Target, large ribosomal subunit protein uL22 from Planctomycetota: MSFRAAHRYARISPRKVRPLADMIRGRFADEALDILRYQPHRGARMLEKVLRSALGNAQDPDQNPGQTIRVDRLVVVDARVDGGPMFKRMRPRARGMAFLIKKRTSHIHVALEDINEL

Starting nanobody: QVQLVESGGALVQPGGSLRLSCAASGRTFSELSMLWYRQAPGKEREWVAYIERGTNATLYEDSVKGRFTISRDDARNTVYLQMNSLKPEDTAVYYCAAVSHSGREIYKYWGQGTQVTVSS

Folding the sequences together gives this model.
Amino acid sequence: MSFRAAHRYARISPRKVRPLADMIRGRFADEALDILRYQPHRGARMLEKVLRSALGNAQDPDQNPGQTIRVDRLVVVDARVDGGPMFKRMRPRARGMAFLIKKRTSHIHVALEDINEL
Amino acid sequence: QVQLVESGGALVQPGGSLRLSCAASGRTFSELSMLWYRQAPGKEREWVAYIERGTNATLYEDSVKGRFTISRDDARNTVYLQMNSLKPEDTAVYYCAAVSHSGREIYKYWGQGTQVTVSS
């Protein structure tokens, strides 16, 4: 059984989040949280939030009726960052000039499974 | 595809030691994180030990910490489980497993198992 969360349309480029996803993939969820907590990047906060959301789903009794889920046995089995749409923004400058700024987005996905069910 | 073959299972007395081996083939071994699982008679398979690709970071199930040591030899495509201070409750079929971290999701591979019996 897999416990999932996503942050679609995250305002961060995939290039900044993918290395963080690679760092946590295959690790226990509690270790992954510790790793992300000590990373200074904004992408680490975003990925941490998604990971905590997946942990919250694992501990939700409405989603797991009659089961006790051992969070200390959950492994990050999916940590992926897909490219989302690119947004174009115009930044006004002095004297009526403007320039185009391109903003990349990401879809951040995390899934957890019990290590005994791998 | 990865093929895993375990060896080294035996009958040992309580307090004894045993070393299990698992030879891997079919993919670059250095890209695989390696695990040991065990299944005692009438029980579900349970995780025992983990060693991460690249870093060789290790993790252990609580009941085996301090007694079991997982290690790997990338030159020989082999993972080991050194089991010390063996107890009758360690009696199980021990399975080697591998997970590939390539791509977006992990993929898992299993060996056929080797029997460890701890008995007087």

The site spanned the target's Arg25–Phe28 loop, the strand around Val77 and the C-terminal stretch from Ile115 to Leu118. Binder Tyr50, Glu52, Leu59 and His101 met the loop, Ile106 paired its backbone with the strand, and Leu35, Tyr37, Trp47 and Lys108 held the C-terminal stretch. Numbering is sequential along each chain and follows no antibody scheme. All structures and outcomes were computed, not measured, with each effect judged by comparing predicted interfaces. Each design was compared with its parent, the best design up to that point.

L35R/E52V came out far behind in the prediction. In the parent, CDR1 Leu35 rested against target Ile115, and CDR2 Glu52 formed a salt bridge with target Arg27. The variant could not be placed reliably. A charge beside the hydrophobic Ile115 and the missing ion pair were both plausible costs.

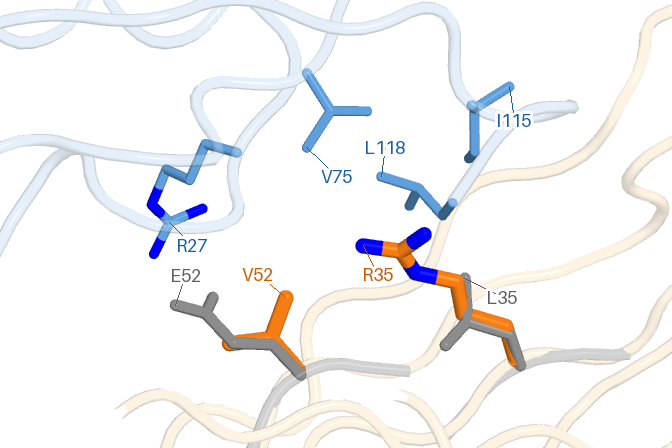
L35R/E52V laid onto the parent's pose, with old side chains in gray, new ones in orange, and target Arg27, Val75, Ile115 and Leu118 in blue. In every panel, a dashed line is a polar contact in that particular model; the description keeps to bonds found in a majority of the models.

For E52K/E105Y/K108Q, the predicted effect was strongly negative. It removed the binder's Glu105 from beside target Asp78, a like charge, but also reversed the charge facing Arg27. Lys108, which had hydrogen-bonded to the backbone of target Glu117 and Leu118, was gone too. No dependable complex emerged to show the new contacts.

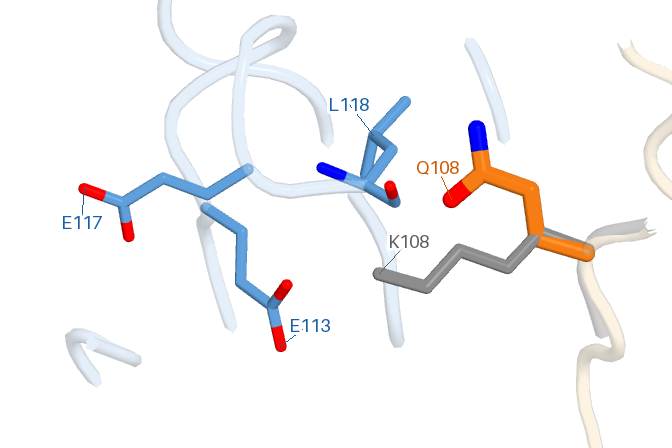
K108Q overlaid on the parent's pose, near target Glu113, Glu117 and Leu118.

L35W/R104W/I106W was expected to hurt badly. Binder Leu35 had touched target Ile115, Arg104 had lain along Arg80, and Ile106 had sat between Arg25 and Val77. Three indole rings may have been too bulky for these spaces, although the variant's placement was too uncertain to tell.

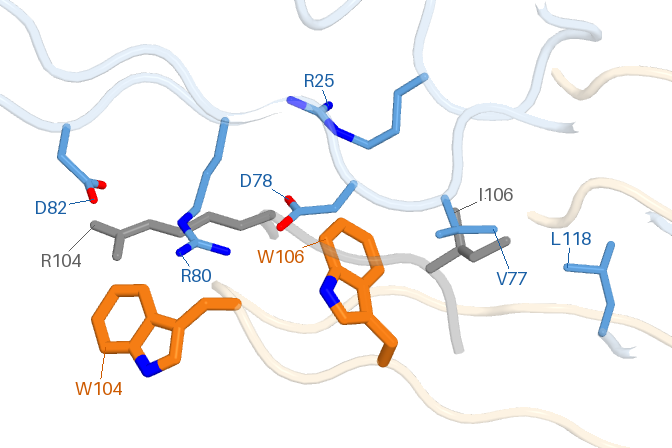
R104W/I106W on the parent's pose, with target Arg25, Val77, Asp78 and Arg80.

E52K alone fell far behind the parent in the prediction. The modelled binder no longer settled in a definite position. Since Glu52 had paired with target Arg27, lysine probably turned attraction into repulsion, which could also have accounted for the earlier design containing it.

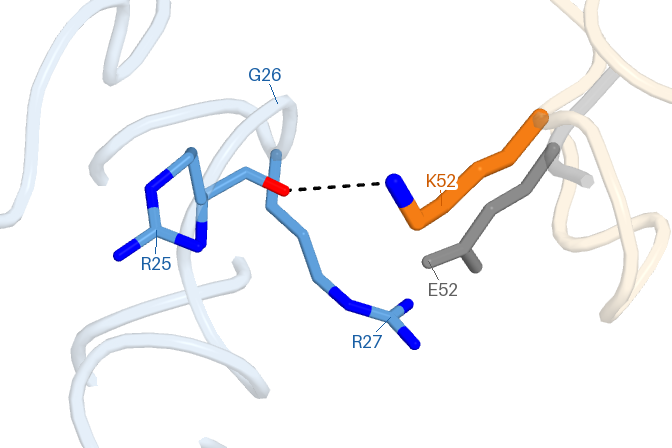
E52K beside target Arg25, Gly26 and Arg27.

E105A/I106V had a negative predicted effect. Alanine removed the acid near target Asp78, while valine shortened the side chain that had reached Arg25 and Val77. Lost hydrophobic contact may have outweighed any electrostatic relief, but there was no trustworthy structure to check this against.

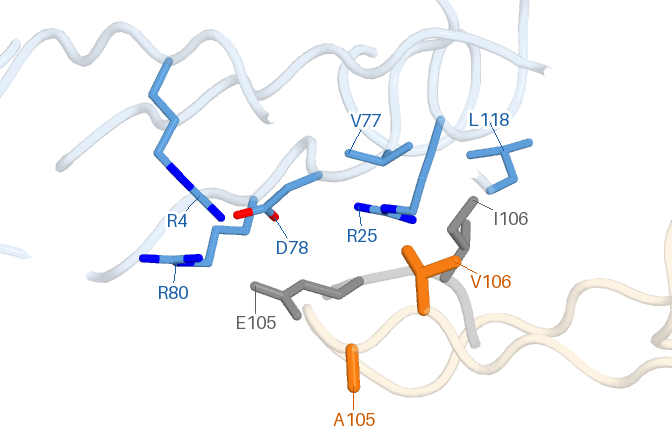
E105A/I106V superposed on the parent's pose, near target Arg25, Val77 and Asp78.

Y50D was expected to hurt considerably. The binder's Tyr50 had hydrogen-bonded to the backbone of target Gly26, and the variant had no well-defined docking. Aspartate was probably too short to keep that bond, and its charge would be costly to bury near target Phe28.

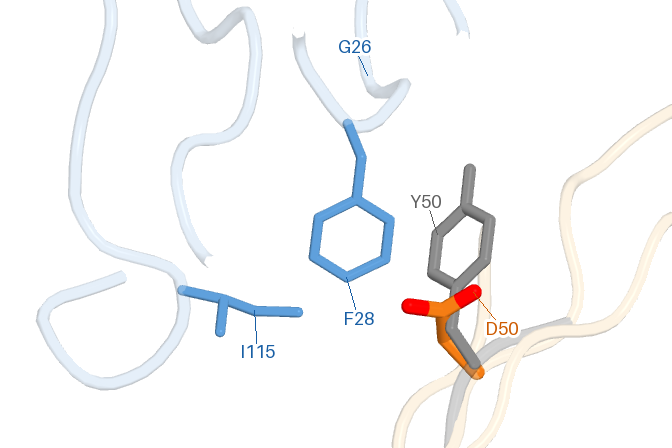
Y50D set on the parent's pose, with target Gly26, Phe28 and Ile115.

A57G/R104K came out level in the prediction and was not kept. Binder position 57 made no lasting contact either way. Arg104 had formed a backbone hydrogen bond to target Arg25, whereas Lys104 formed one to Arg4 as the binder shifted. New contacts with target Asn116 and Leu118 apparently offset the loss of the Gly26 hydrogen bond, the Arg27 salt bridge and the packing against Val77.

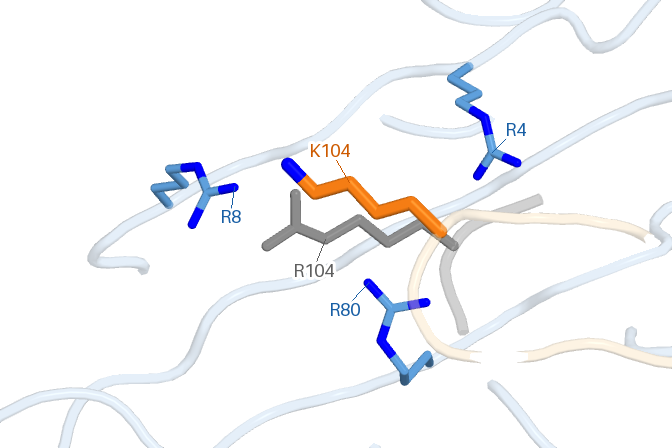
R104K with the old binder laid onto the new pose, near target Arg4, Arg8 and Arg80.

G103A/I106R made essentially no predicted difference, so the parent stayed. Binder residue 103 only grazed target Arg25 in both forms. Arg106 gave up isoleucine's contact with Arg25 and its backbone bond to Val77, but still leaned on Val77 and reached target Glu113 for a salt bridge. Its aliphatic stem and charged tip may together have made up the loss.

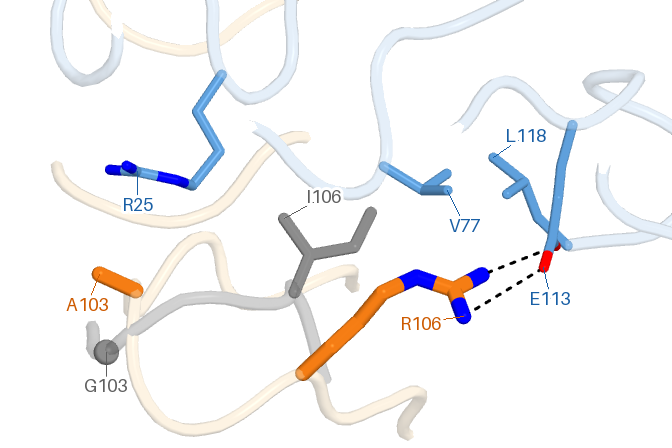
G103A/I106R among target Arg25, Val77, Glu113 and Leu118.

The prediction put E52K/A57R/H101F behind the parent. Binder Ala57 had made no steady contact, and His101 had rested on target Arg25 and Gly26. The new contacts could not be resolved. Because E52K was damaging by itself, the result said little about the other two mutations.

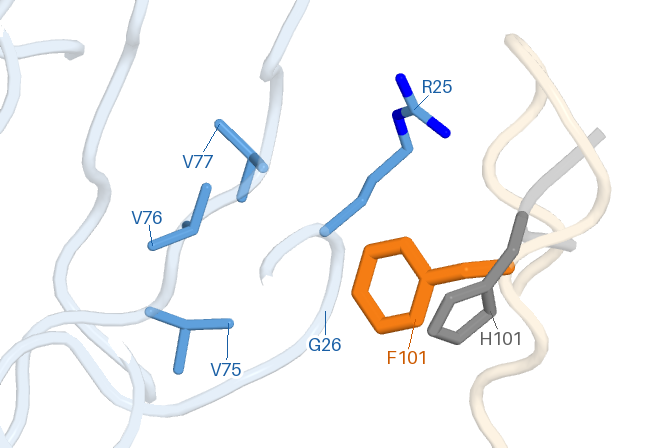
H101F near target Arg25, Gly26 and the Val75–Val77 strand.

E52A/H101Y/E105Y was neutral in the prediction and was set aside. Ala52 lost the salt bridge to target Arg27, and Tyr105 no longer touched Asp78. Tyr101 kept histidine's contacts with Arg25 and Gly26 and added a hydrogen bond to the Gly26 backbone. In this combination, at least, the salt bridge was dispensable.

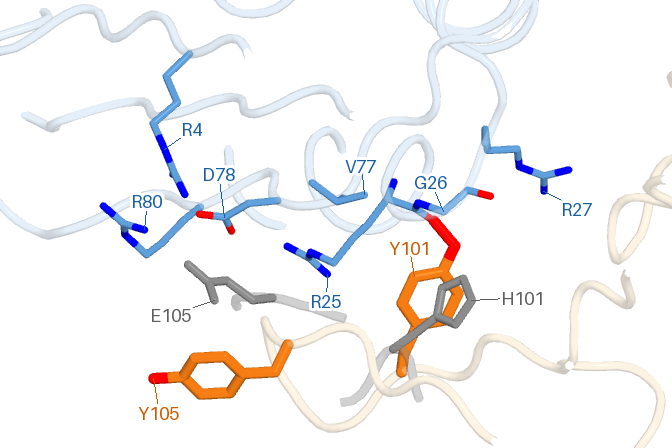
H101Y/E105Y with target Arg25, Gly26, Val77 and Asp78.

L35R/E52L/I106T had a large negative predicted effect. It again put arginine by target Ile115 and removed the acid facing Arg27, and it left a smaller, polar residue against Val77. The complex was too uncertain to apportion the cost.

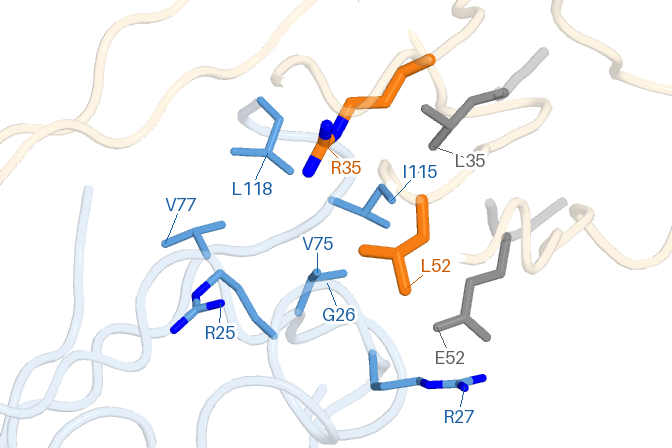
L35R/E52L near target Arg27, Val75, Ile115 and Leu118.

E52A/R53F/A57R came out ahead in the prediction and became the parent. Ala52 only brushed target Arg27, but two previously disengaged CDR2 positions joined the interface. Phe53 lay against Arg27 and made a backbone hydrogen bond to it, while Arg57 reached target Glu31. An aromatic ring suits an arginine's flat guanidinium group better than another positive charge does, which may have helped, though no mutation was isolated.

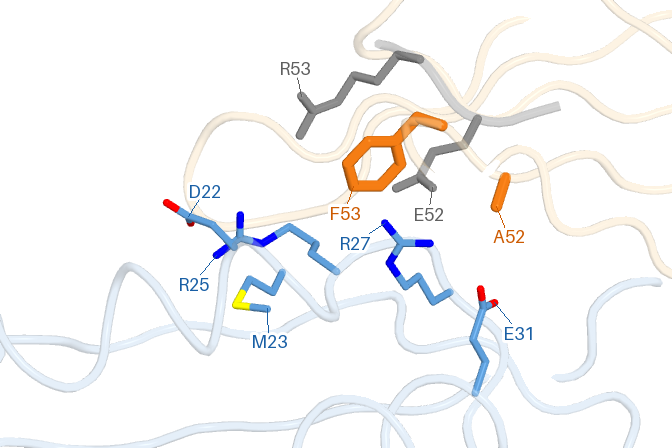
E52A/R53F beside target Arg25, Arg27 and Glu31.

On this parent, Y50L was expected to hurt. Tyr50 now lay against target Phe28, and leucine kept that contact while adding Ile115. Elsewhere, binder Arg57 gained a salt bridge to Glu31, but binder Glu61 and Arg104 lost theirs to target Arg73 and Asp82, and Trp47 left Phe28. The local contacts did not explain the drop, so the wider rearrangement may have been responsible.

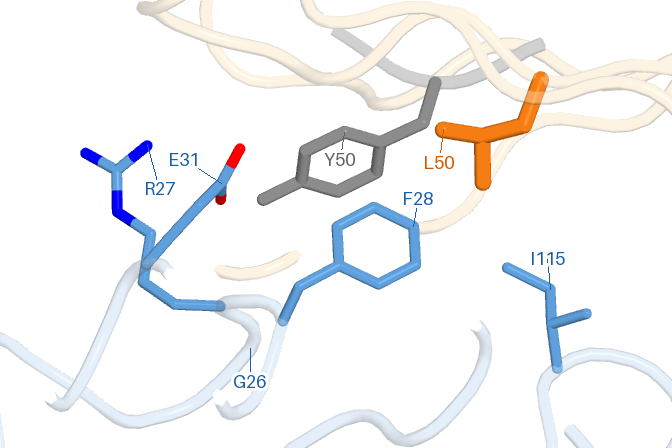
Y50L with target Gly26, Phe28 and Ile115.

The predicted effect of E105Q was positive, and the mutation was carried forward. Glu105 had only skimmed target Arg25 and Val77 in this parent, whereas Gln105 settled against Asp78. Binder Arg104 also gained a backbone-to-backbone bond with target Ala79, and Trp47 met Arg73. A neutral amide of similar size probably let CDR3 approach the strand's acidic residue without repulsion.

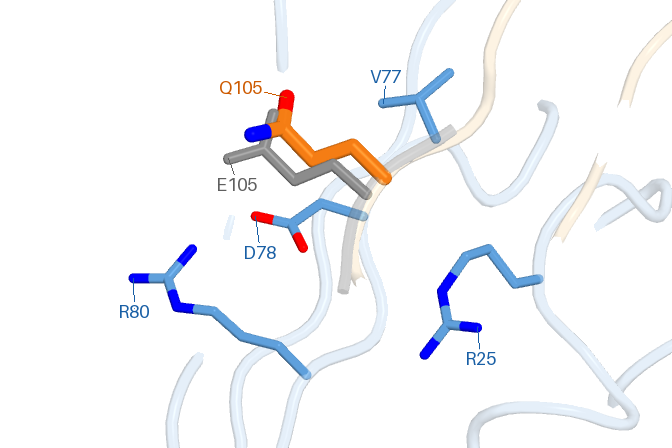
E105Q near target Arg25, Val77, Asp78 and Arg80.

R57T/I106Y trailed the parent in the prediction. Thr57 stayed on target Glu31 and hydrogen-bonded to it. Tyr106 still touched Val77 but lost the backbone pairing there and the contact with Arg25, and binder residues 101, 103 and 104 all lost backbone bonds to Arg25. The larger ring may have pushed CDR3 away, although a cost from R57T could not be excluded.

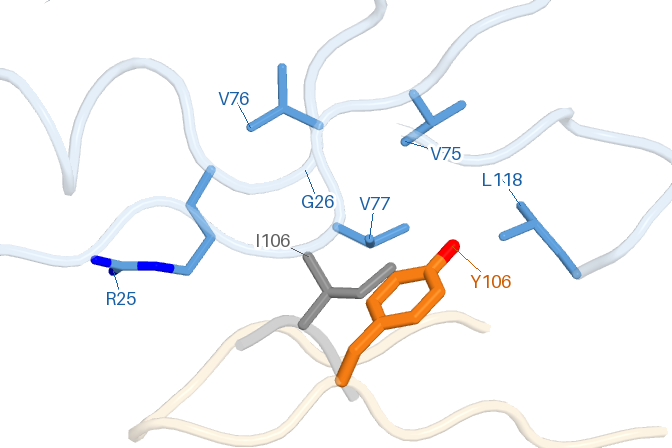
I106Y among target Arg25, Gly26, Val77 and Leu118.

H101F/G103E was expected to help and gave the next parent. Both old residues had made backbone hydrogen bonds to target Arg25. Phe101 instead nestled among Gly26, Val75, Val77 and Leu118, and Glu103 lay along Arg25, despite the like charge of nearby target Asp22. The binder shifted, giving CDR2 new contacts with Gly26, Phe28 and Asp72, while Leu35 and Tyr37 let go of Ile115 and Trp47 lost its bond to Asn116. Filling the hydrophobic patch was a plausible source of the gain, but the two mutations were not separated.

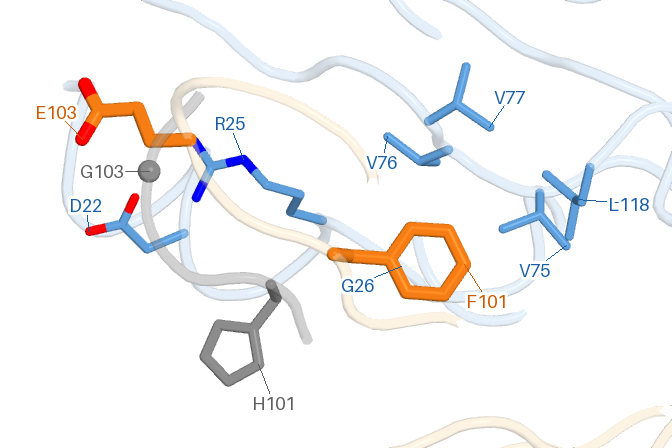
H101F/G103E with target Asp22, Arg25, Gly26, Val75, Val77 and Leu118.

Y50S/F53N/T55R landed far behind in the prediction. Ser50 lost tyrosine's packing against target Phe28 and Ile115, Asn53 scarcely reached Gly26 and Arg27, and binder Leu59 came off Ile115. Arg55 formed a salt bridge with Glu31, which threonine had only grazed, but sat close to the positive Arg27. Stripping two aromatic rings from CDR2 probably cost more than that ion pair returned.

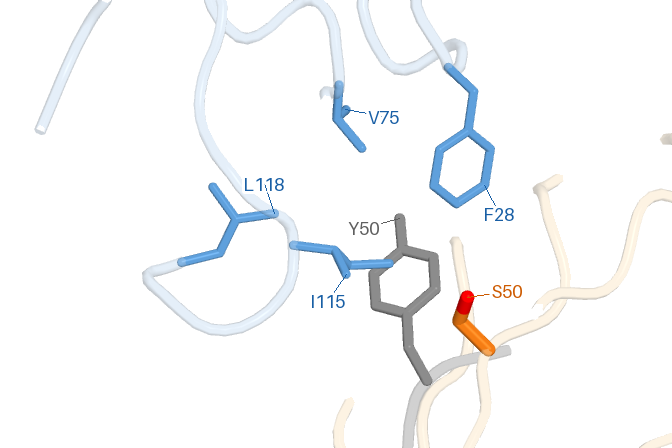
Y50S near target Phe28, Val75, Ile115 and Leu118.

The best design overall carried E52A/R53F/A57R/H101F/G103E/E105Q. It came out far ahead of the start in the prediction, with a confidently modelled interface.

Its sequence: QVQLVESGGALVQPGGSLRLSCAASGRTFSELSMLWYRQAPGKEREWVAYIAFGTNRTLYEDSVKGRFTISRDDARNTVYLQMNSLKPEDTAVYYCAAVSFSERQIYKYWGQGTQVTVSS

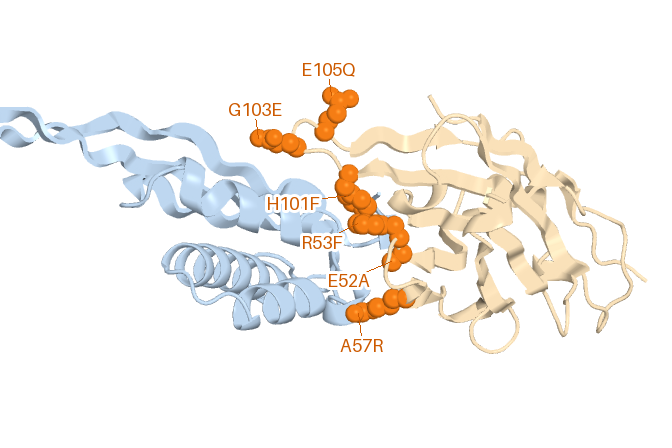
The whole final complex, with the target in pale blue, the binder in pale orange and side chains that differ from the start as orange spheres.

Against this target, the predictions favored aromatic and hydrophobic contacts bordered by complementary charges. Binder Tyr50 and Leu59 covered target Phe28 and Ile115, with Trp47 alongside, while Tyr37 and Lys108 held the backbone of Leu118. The preferred CDR2 combined a small residue at 52, an aromatic at 53 against target Arg27, and an arginine at 57 that ultimately paired with Asp30 and Glu31. The preferred CDR3 had phenylalanine at 101 on the Val75/Val77/Leu118 patch, glutamate at 103 along Arg25, a neutral amide at 105 and isoleucine at 106 on Val77, where arginine was also tolerated in one combination.

The predictions disfavored lysine at 52 and replacing Tyr50 with aspartate or leucine. On the weaker evidence of combined mutations, they also argued against arginine or tryptophan at 35, small polar residues at 50 and 53, and shorter or aromatic side chains at 106.